# Editing a nanobody against a halobacterial winged helix-turn-helix protein

The target is a winged helix-turn-helix domain-containing protein from Halobacteria.

Target sequence: MASKQENEAGTNEEINWNVISYVISSHYRLAVLERLSEGPATPTRIASDTEQHVAHISRALQRLRERDQVDLLVPEDRTKGRVYGLTDEGERSWKIIDEEELL

Starting nanobody, numbered sequentially along the chain: QVQLQESGGGLVQPGGSLRLSCAASGRILSNANWSWFRQAPGKEREFVATASYSGGKTFYADSVQGRFTVSRDNAKNTVYLQMNSLKPEDTAVYYCAITERLGRFTYEQYWGQGTQVTVSS

Predicted structure:
Amino acid sequence: MASKQENEAGTNEEINWNVISYVISSHYRLAVLERLSEGPATPTRIASDTEQHVAHISRALQRLRERDQVDLLVPEDRTKGRVYGLTDEGERSWKIIDEEELL
Amino acid sequence: QVQLQESGGGLVQPGGSLRLSCAASGRILSNANWSWFRQAPGKEREFVATASYSGGKTFYADSVQGRFTVSRDNAKNTVYLQMNSLKPEDTAVYYCAITERLGRFTYEQYWGQGTQVTVSS
């Protein structure tokens, strides 16, 4: 169940604490979210920039994609240049994590 | 190398209270957030509460808001979780975690081994 935060200024934003918890419980998922917050990238580029093995990054990307945090930005059958980016939900998740100092 | 050890778990009746502690040993941690997570059998680990690095901000999952209080004592390298008005659904292994940001895109996490909390009549 997603948590809800209400602002008296009349804007309702829904915070999915289950997703936030899922992300912050893995430093691989944290690193992927942060790196993609600065722009789309391939798994190899993410691995290089985060100083992690590509196998861990690929697994993190798959798990984050299952939770609608990242998405493949090229056709699924592409074997080269598989670029990932944050979804709108992923951008929202990263903003919460970064601005609320949940790291 | 940082090691975390939780303590204070146990069996308590509904409506009761427990205070969990998590002590860190090893190097002195800076720029790190201390969090509590919990995991019931067959479920994924879920966020409970965090004490932020920047001094005094705390955040709670909706399910514990108003009942649990997290605090942190940097001089003792320890974080606490005061759990009041406990319910059977709070039954879980409670884990302390520290997330330390080492640089851009770079993190380390440290986890304790957990302490069992059982809320039962």
């Amino acid at each position: 169940m997603a948590s809800k935060q209400e602002n008296e200024a009349g804007t309702n934003e829904e915070i999915n604490w289950n997703v936030i918890s899922y992300v912050i419980s893995s430093h691989y998922r944290l690193a992927v979210l942060e790196r993609l917050s600065e722009g789309p990238a391939t798994p190899t580029r993410i691995a290089s920039d985060t100083e992690q093995h590509v196998a861990h990054i690929s697994r993190a990307l798959q798990r984050l994609r299952e939770r609608d945090q990242v998405d493949l930005l090229v056709p699924e059958d592409r074997t080269k240049g598989r670029v990932y980016g944050l979804t709108d939900e992923g951008e929202r998740s990263w903003k919460i994590i970064d601005e609320e100092e949940l790291l | 190398q940082v090691q975390l050890q939780e303590s204070g778990g146990g069996l308590v009746q509904p409506g009761g209270s427990l205070r969990l502690s998590c002590a860190a040993s090893g190097r002195i941690l800076s720029n790190a957030n201390w969090s509590w997570f919990r995991q019931a059998p067959g479920k994924e680990r879920e966020f409970v509460a965090t004490a932020s690095y920047s001094g005094g901000k705390t955040f709670y999952a909706d399910s514990v808001q108003g009942r649990f209080t997290v605090s942190r004592d940097n001089a003792k390298n320890t974080v606490y979780l005061q759990m009041n008005s406990l319910k059977p659904e709070d039954t879980a292994v409670y884990y302390c975690a520290i997330t330390e940001r080492l640089g851009r895109f770079t993190y380390e996490q440290y986890w304790g081994q957990g302490t069992q909390v059982t809320v039962s009549s």

All structures and binding outcomes here are computer predictions, not measurements.

## T99L and T106V

Problem: In the binder's CDR3, Thr99 rests against target Leu103, while Thr106 grazes target Glu34 and Thr50. Do T99L and T106V make the binder stick better?

Solution: Yes, predicted binding improves, and this mutant becomes the parent sequence, the basis for further edits. Leu99 meets target His27 and Leu30, and Val106 meets target Glu51, although binder Ser52 loses its hydrogen bond to target Glu101. Added nonpolar packing may explain the gain, but neither edit can be credited alone.

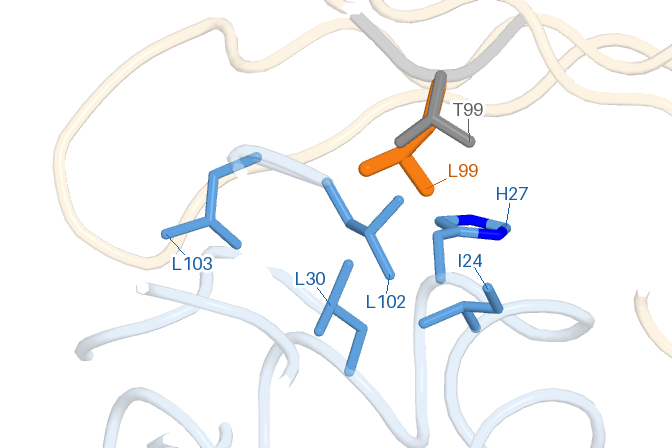
T99L, with the old side chain gray, the new one orange and target residues, including His27, Leu30 and Leu103, blue. In every panel, a dashed line is a polar contact in that particular model; the text follows the consensus of the predictions, so the two can differ.

## L99V and R101K

Problem: In CDR3, Leu99 touches target His27 and Leu30, and Arg101 forms a salt bridge with target Glu34. Is the mutant with L99V and R101K a worse binder than the parent sequence?

Solution: No, it is predicted to be better, and both edits are kept. Val99 fits against target Ser25, Ser26 and His27, while Lys101 preserves the salt bridge. Binder Thr50 and Lys57 gain contacts with target Ile24 and Leu102, respectively. The compact valine may seat better, though its effect is not isolated.

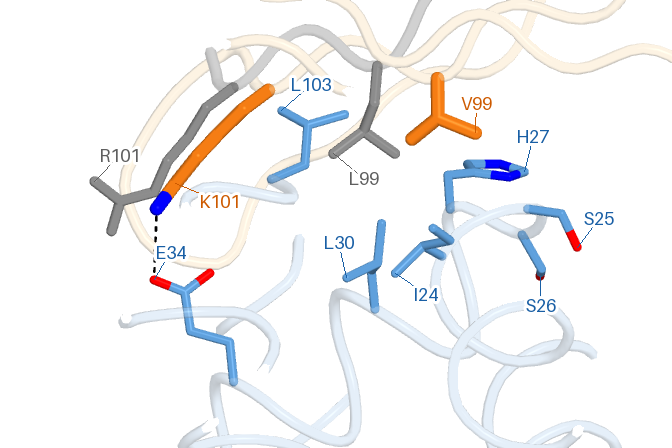
L99V and R101K near target Ser25, Ser26, His27 and Glu34.

## V99E

Problem: Binder Val99 nestles against target Ser25, Ser26 and His27. What is the effect of V99E on binding?

Solution: Strongly negative, the model predicts, so valine stays. No reliable bound arrangement emerges. Glutamate probably pays heavily for taking its charge out of water in this snug site.

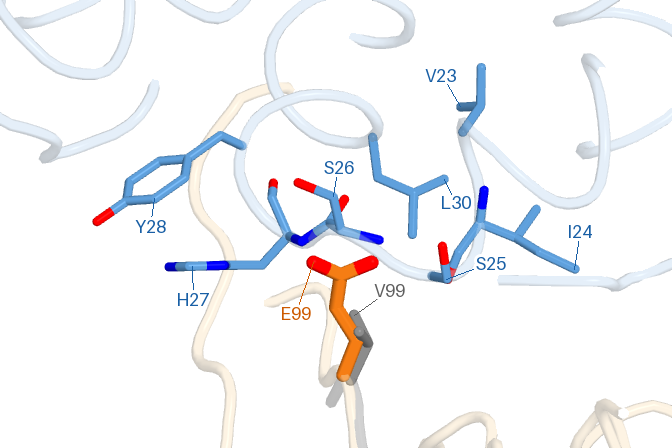
V99E overlaid on the parent sequence's pose, beside target Ser25, Ser26 and His27.

## S52H and K57L

Problem: In CDR2, Ser52 brushes target Leu102, while Lys57 lies against that leucine and forms a salt bridge with target Glu100. Do S52H and K57L tighten binding?

Solution: No, predicted binding worsens, and both are dropped. His52 contacts target Glu101 and Leu102 and hydrogen-bonds to the former's backbone, but Leu57 only skims target Ala2. Binder Thr50 also leaves target Ile24. Losing the lysine's contacts may outweigh what histidine adds.

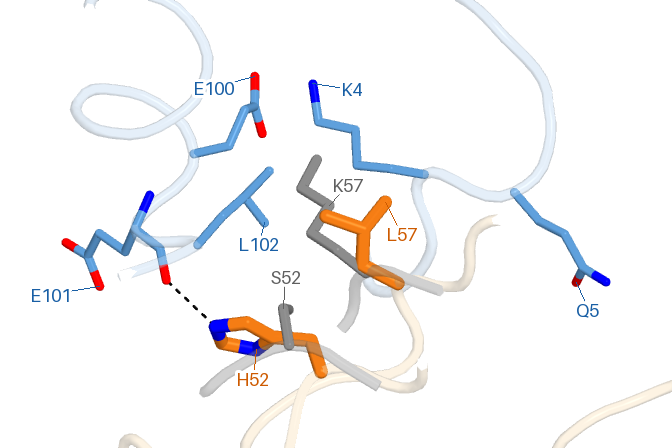
S52H and K57L near target Glu100, Glu101 and Leu102.

## N31P and F105E

Problem: Asn31 in CDR1 grazes target Leu103. Phe105 in CDR3 lies across target Glu34, Arg35, Glu38, Asp49 and Thr50, its backbone hydrogen-bonded to that Glu34. Do N31P and F105E give a worse binder?

Solution: Yes, a far worse one in the prediction, with no dependable pose, and neither is kept. Glutamate would plausibly be repelled by the three acidic target residues, and proline might also distort CDR1.

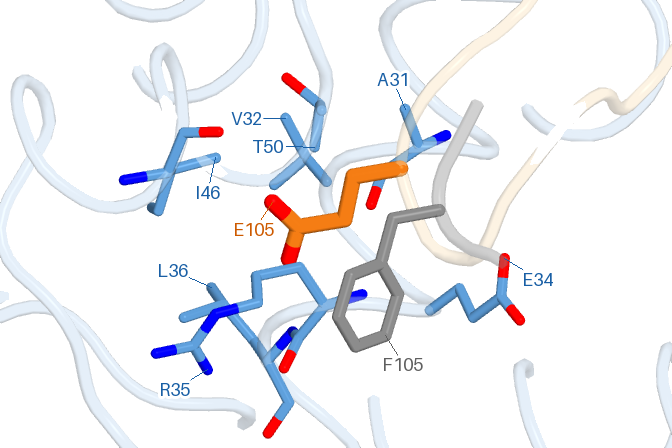
F105E overlaid on the parent sequence's pose, near target Glu34, Arg35 and Thr50.

## N33W and E108N

Problem: Asn33 in CDR1 hydrogen-bonds to the backbone of target Ile24, and Glu108 in CDR3 scarcely reaches target His27. What is the predicted effect of N33W with E108N?

Solution: Negative, so the parent sequence stands. Trp33 presses against target Ile24, Leu102 and Leu103 without the hydrogen bond, while Asn108 remains peripheral. Bulk may be a poor substitute for that bond, though the charge removed at binder position 108 could also matter.

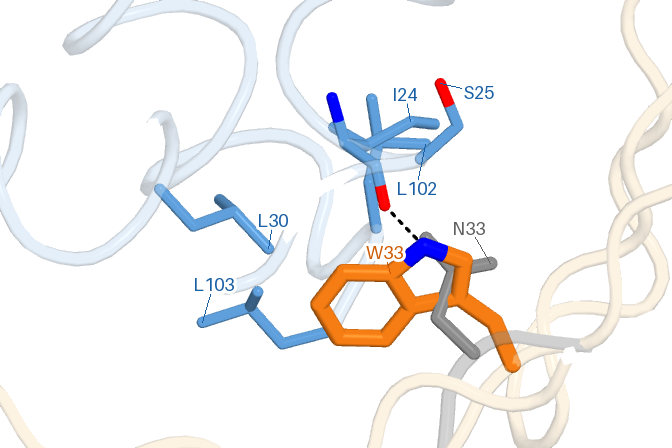
N33W among target Ile24, Leu102 and Leu103.

## Y107F

Problem: Tyr107 in CDR3 sits against target His27, Leu30 and Ala31. It hydrogen-bonds to target Glu34 and, through its own backbone, to target Gln52. Does Y107F improve the binder's grip?

Solution: No, modelled binding weakens, and tyrosine stays. Phe107 keeps the packing and extends it to target Glu34 and Leu103, but both hydrogen bonds disappear. Binder Ser54 gains a bond to target Glu101, while binder Lys57 leaves target Leu102. The hydroxyl, the only group removed, appears to be worth more than the added contacts.

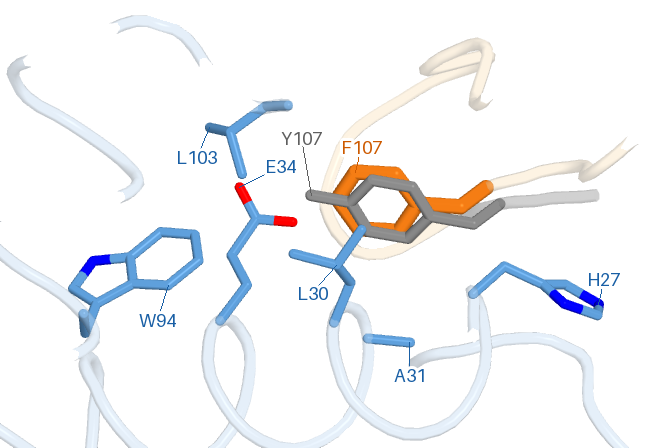
Y107F beside target His27, Leu30, Ala31 and Glu34.

## Y107D

Problem: The ring of binder Tyr107 covers target His27, Leu30 and Ala31, with its hydroxyl bonded to target Glu34. Is the Y107D mutant worse than the parent sequence?

Solution: Yes, it is predicted to bind far worse and is discarded. Asp107 makes no lasting contact, and the binder adopts a different pose. Removing the ring and placing a negative charge near target Glu34 probably both hurt.

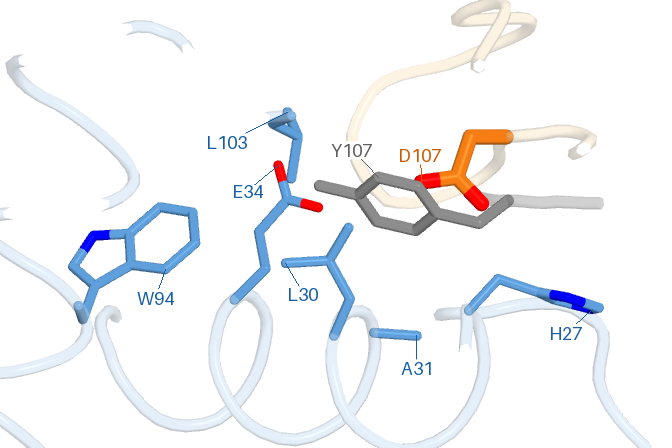
Y107D with target His27, Leu30, Ala31 and Glu34.

## G56N and K101R

Problem: Gly56 in CDR2 has no stable target contact, and Lys101 in CDR3 pairs with target Glu34. What effect do G56N and K101R have?

Solution: A negative one on computed binding, so neither is retained. Asn56 finds no steady partner, and Arg101 keeps the salt bridge, but the pose shifts. Binder Asn33 and Phe47 gain contacts, while binder Thr50, Lys57 and Val99 each lose some. The edited residues' own contacts do not explain the decline.

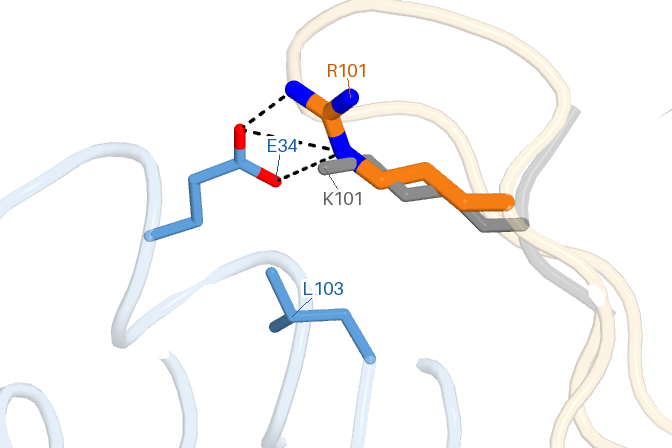
K101R near target Glu34 and Leu103.

## S52V

Problem: Ser52 in CDR2 makes only glancing contact with target Leu102. Does S52V help the binder stick?

Solution: Yes, predicted binding improves, and S52V joins the parent sequence. Val52 settles against target Leu102, although binder Thr50 loses touch with target Ile24. A small hydrophobic side chain likely suits the leucine better than a hydroxyl does.

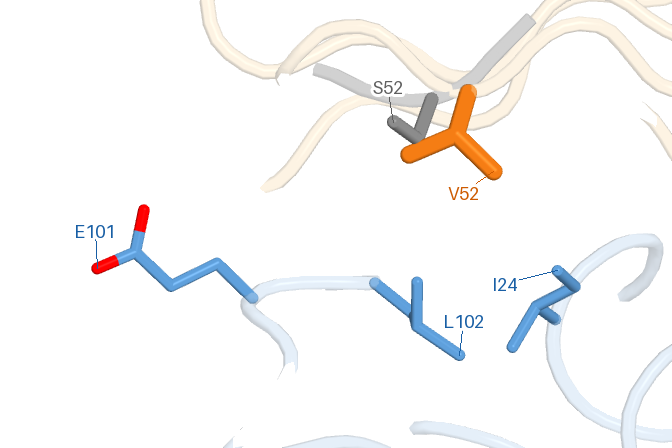
S52V beside target Ile24, Glu101 and Leu102.

## N31S and Y107S

Problem: Binder Asn31 skims target Leu103, while binder Tyr107 covers target His27, Leu30 and Ala31 and bonds to target Glu34 and Gln52. Is binding worse with N31S and Y107S?

Solution: Yes, far worse in the model, and both are dropped. Ser31 remains marginal, and Ser107 keeps only its backbone bond to target Gln52. The pose shifts, and binder Asn33 loses its hold on target Ile24 and Leu103. The missing ring is the likelier cause, in line with Y107D.

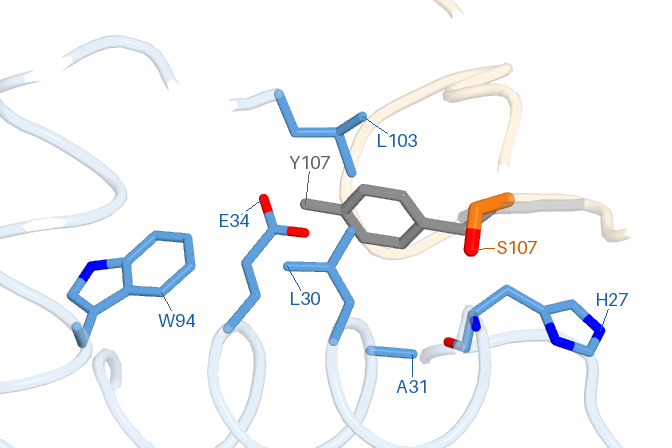
Y107S near target His27, Leu30, Ala31 and Glu34.

## N33S

Problem: Binder Asn33 now hydrogen-bonds to the backbones of target Ile24 and Leu102 and leans on target Leu103. What is the expected effect of N33S?

Solution: Negative, so asparagine stays. Ser33 still touches target Leu103 but makes neither bond, and binder Phe47 parts from target Ser25. Serine is probably too short to bridge the two stretches of backbone.

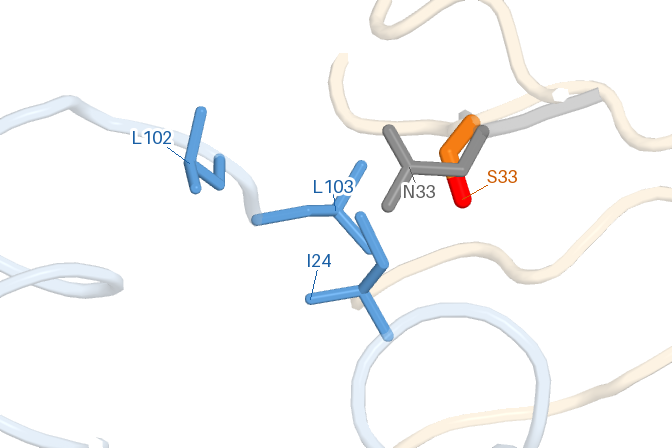
N33S among target Ile24, Leu102 and Leu103.

## R104H and Q109S

Problem: In CDR3, Arg104 forms a salt bridge with target Glu38. Gln109 hydrogen-bonds to the backbones of target Ser25 and His27, and also bonds to and rests on that histidine's side chain. Do R104H and Q109S strengthen binding?

Solution: No, predicted binding falls sharply, and neither is kept. His104 offers target Glu38 a hydrogen bond in place of the salt bridge. Ser109 holds target His27 but loses the backbone bonds, and binder Asn33 loses its bond to target Ile24. Reduced charge and shorter reach may both contribute.

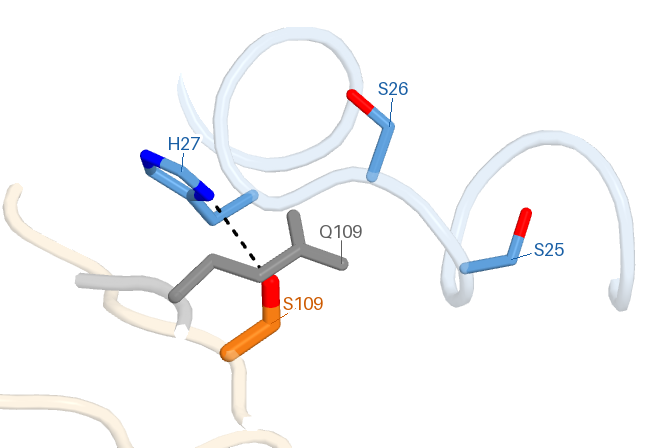
Q109S beside target Ser25, Ser26 and His27.

## A32S

Problem: Ala32 in CDR1 only just reaches target Leu103. Is the A32S mutant a worse binder than the parent sequence?

Solution: No, it is predicted to be better, and the edit is carried forward. Ser32 touches target Leu103 just as lightly, so the contacts do not explain the gain.

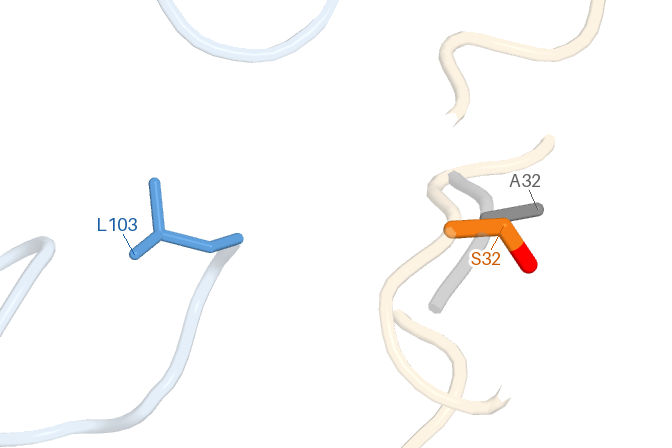
A32S near target Leu103.

## F105G

Problem: Binder Phe105 spans target Glu34, Arg35, Glu38, Asp49 and Thr50. What does F105G do to binding?

Solution: The predicted effect is strongly negative, so phenylalanine stays. Gly105 keeps its backbone hydrogen bond to target Glu34 but loses all the packing, and a new contact between binder Asn33 and target Ile24 does not compensate. The ring probably matters because it covers the nonpolar portions of these polar side chains.

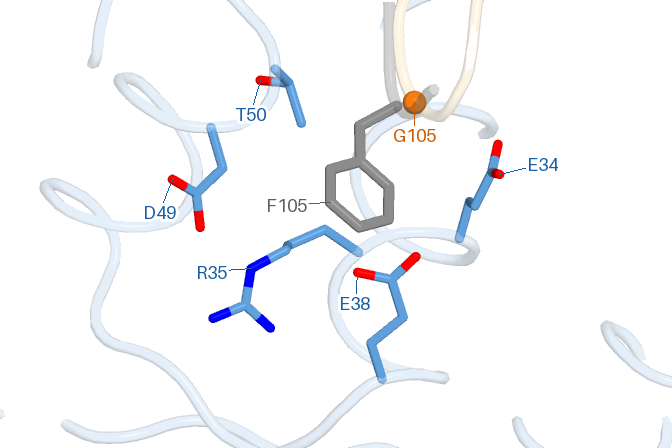
F105G with target Glu34, Arg35, Glu38, Asp49 and Thr50.

## S32L and V99L

Problem: Binder Ser32 brushes target Leu103, and binder Val99 fits against target Ser25, Ser26 and His27. Do S32L and V99L make the binder hold more tightly?

Solution: No, computed binding is far worse, and both are dropped. Leu32 has no stable contact. Leu99 keeps target His27 but trades the two serines for target Leu30 and Leu103, while binder Asn33 loses its bond to target Ile24. This fits a preference for valine at position 99, although S32L may share the blame.

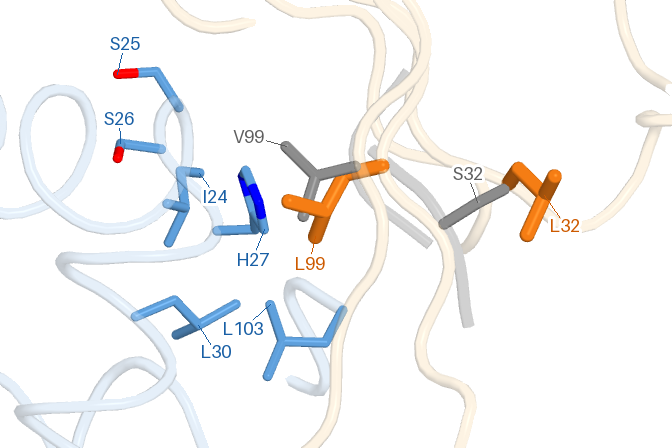
S32L and V99L near target Ser25, His27, Leu30 and Leu103.

## S54T

Problem: Ser54 in CDR2 lightly touches target Glu101. Is the S54T mutant worse at binding?

Solution: No, it is predicted to be about equivalent, and the parent sequence keeps serine. Thr54 rests more fully on target Glu101, but an extra methyl group beside a charged residue seems to offer little.

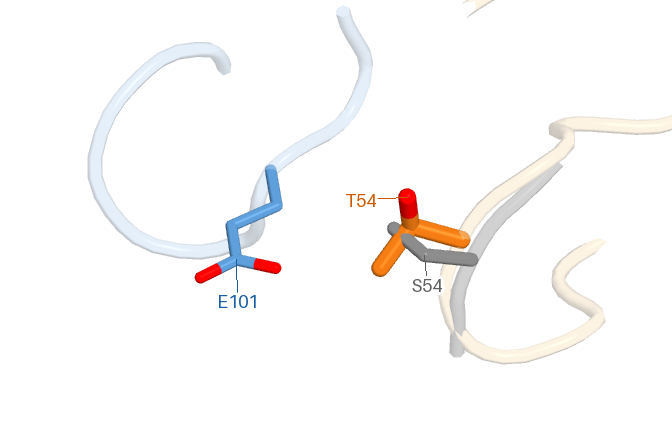
S54T beside target Glu101.

## N33K and Y107R

Problem: Binder Asn33 bridges the backbones of target Ile24 and Leu102. Binder Tyr107 contacts target His27, Leu30, Ala31 and Leu103 and bonds to target Glu34 and Gln52. What is the effect of N33K with Y107R?

Solution: Strongly negative for modelled binding, so neither is kept. Lys33 lies along target Glu101, Leu102 and Leu103 without the backbone bonds. Arg107 forms a salt bridge with target Glu34 but packs only against target Leu30. The pose shifts, costing binder Val52 and Val99 contacts. The new charge pair apparently cannot replace the lost packing and hydrogen bonds.

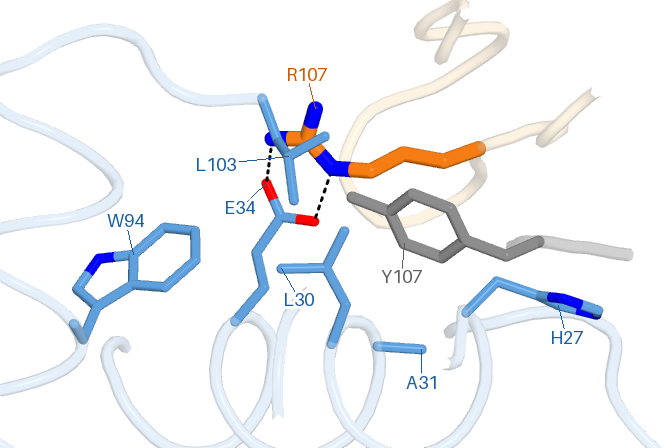
Y107R near target His27, Leu30, Glu34 and Leu103.

## R104P and F105G

Problem: Binder Arg104 pairs with target Glu38, and binder Phe105 covers target Glu34, Arg35, Glu38, Asp49 and Thr50. Do R104P and F105G improve binding?

Solution: No, predicted binding is far worse, and the parent sequence stands. Pro104 merely grazes target Glu34, Gly105 keeps only its backbone bond, and binder Val106 leaves target Glu51. F105G is very damaging alone, so the added cost of losing the salt bridge is unclear.

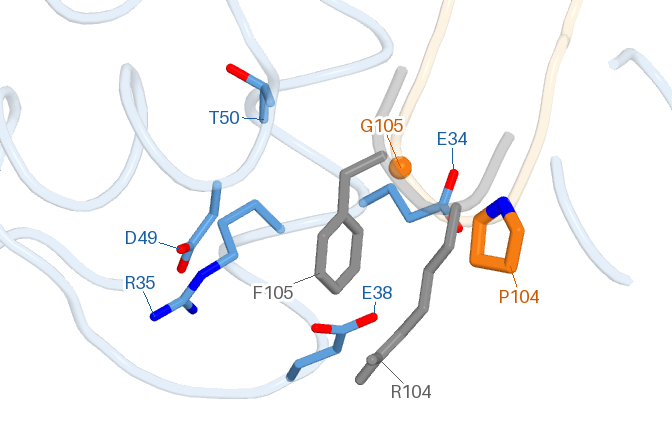
R104P and F105G with target Glu34, Arg35, Glu38, Asp49 and Thr50.

## What this target wants from a binder

The best design carries A32S, S52V, T99V, R101K and T106V. It is predicted to bind far better than the starting nanobody, with a confidently modelled interface.

Final sequence: QVQLQESGGGLVQPGGSLRLSCAASGRILSNSNWSWFRQAPGKEREFVATAVYSGGKTFYADSVQGRFTVSRDNAKNTVYLQMNSLKPEDTAVYYCAIVEKLGRFVYEQYWGQGTQVTVSS

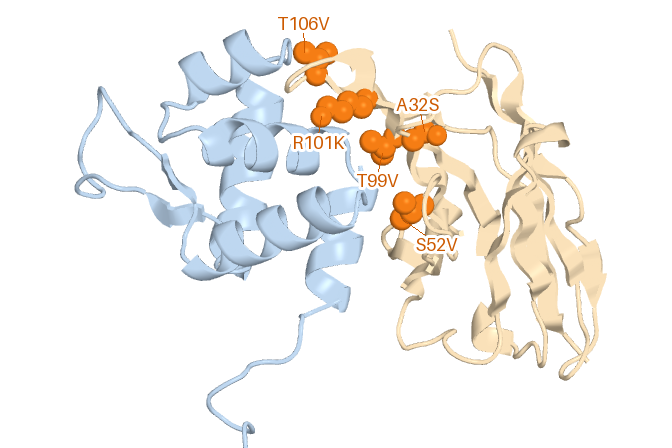
The final complex, with the target pale blue, the binder pale orange and side chains that differ from the start as orange spheres.

The predictions favor an interface built on two CDR3 aromatics: Phe105 across the target patch around Arg35 and Thr50, and Tyr107 over target His27, Leu30 and Ala31, its hydroxyl bonded to target Glu34. They also favor compact hydrophobic side chains, with binder Val99 against target Ser25 to His27 and binder Val52 against target Leu102.

Amides at binder positions 33 and 109 reach the target backbone, and binder Lys57, Lys101 and Arg104 complement target Glu100, Glu34 and Glu38, respectively. Of these binder positions, only 33 is tested alone. Binder Ser32 helps for reasons the contacts leave open, and the contribution of binder Val106 is never isolated.

The predictions argue against removing either aromatic ring, dropping the tyrosine hydroxyl, replacing Asn33, or placing acidic side chains at binder positions 99, 107 and probably 105.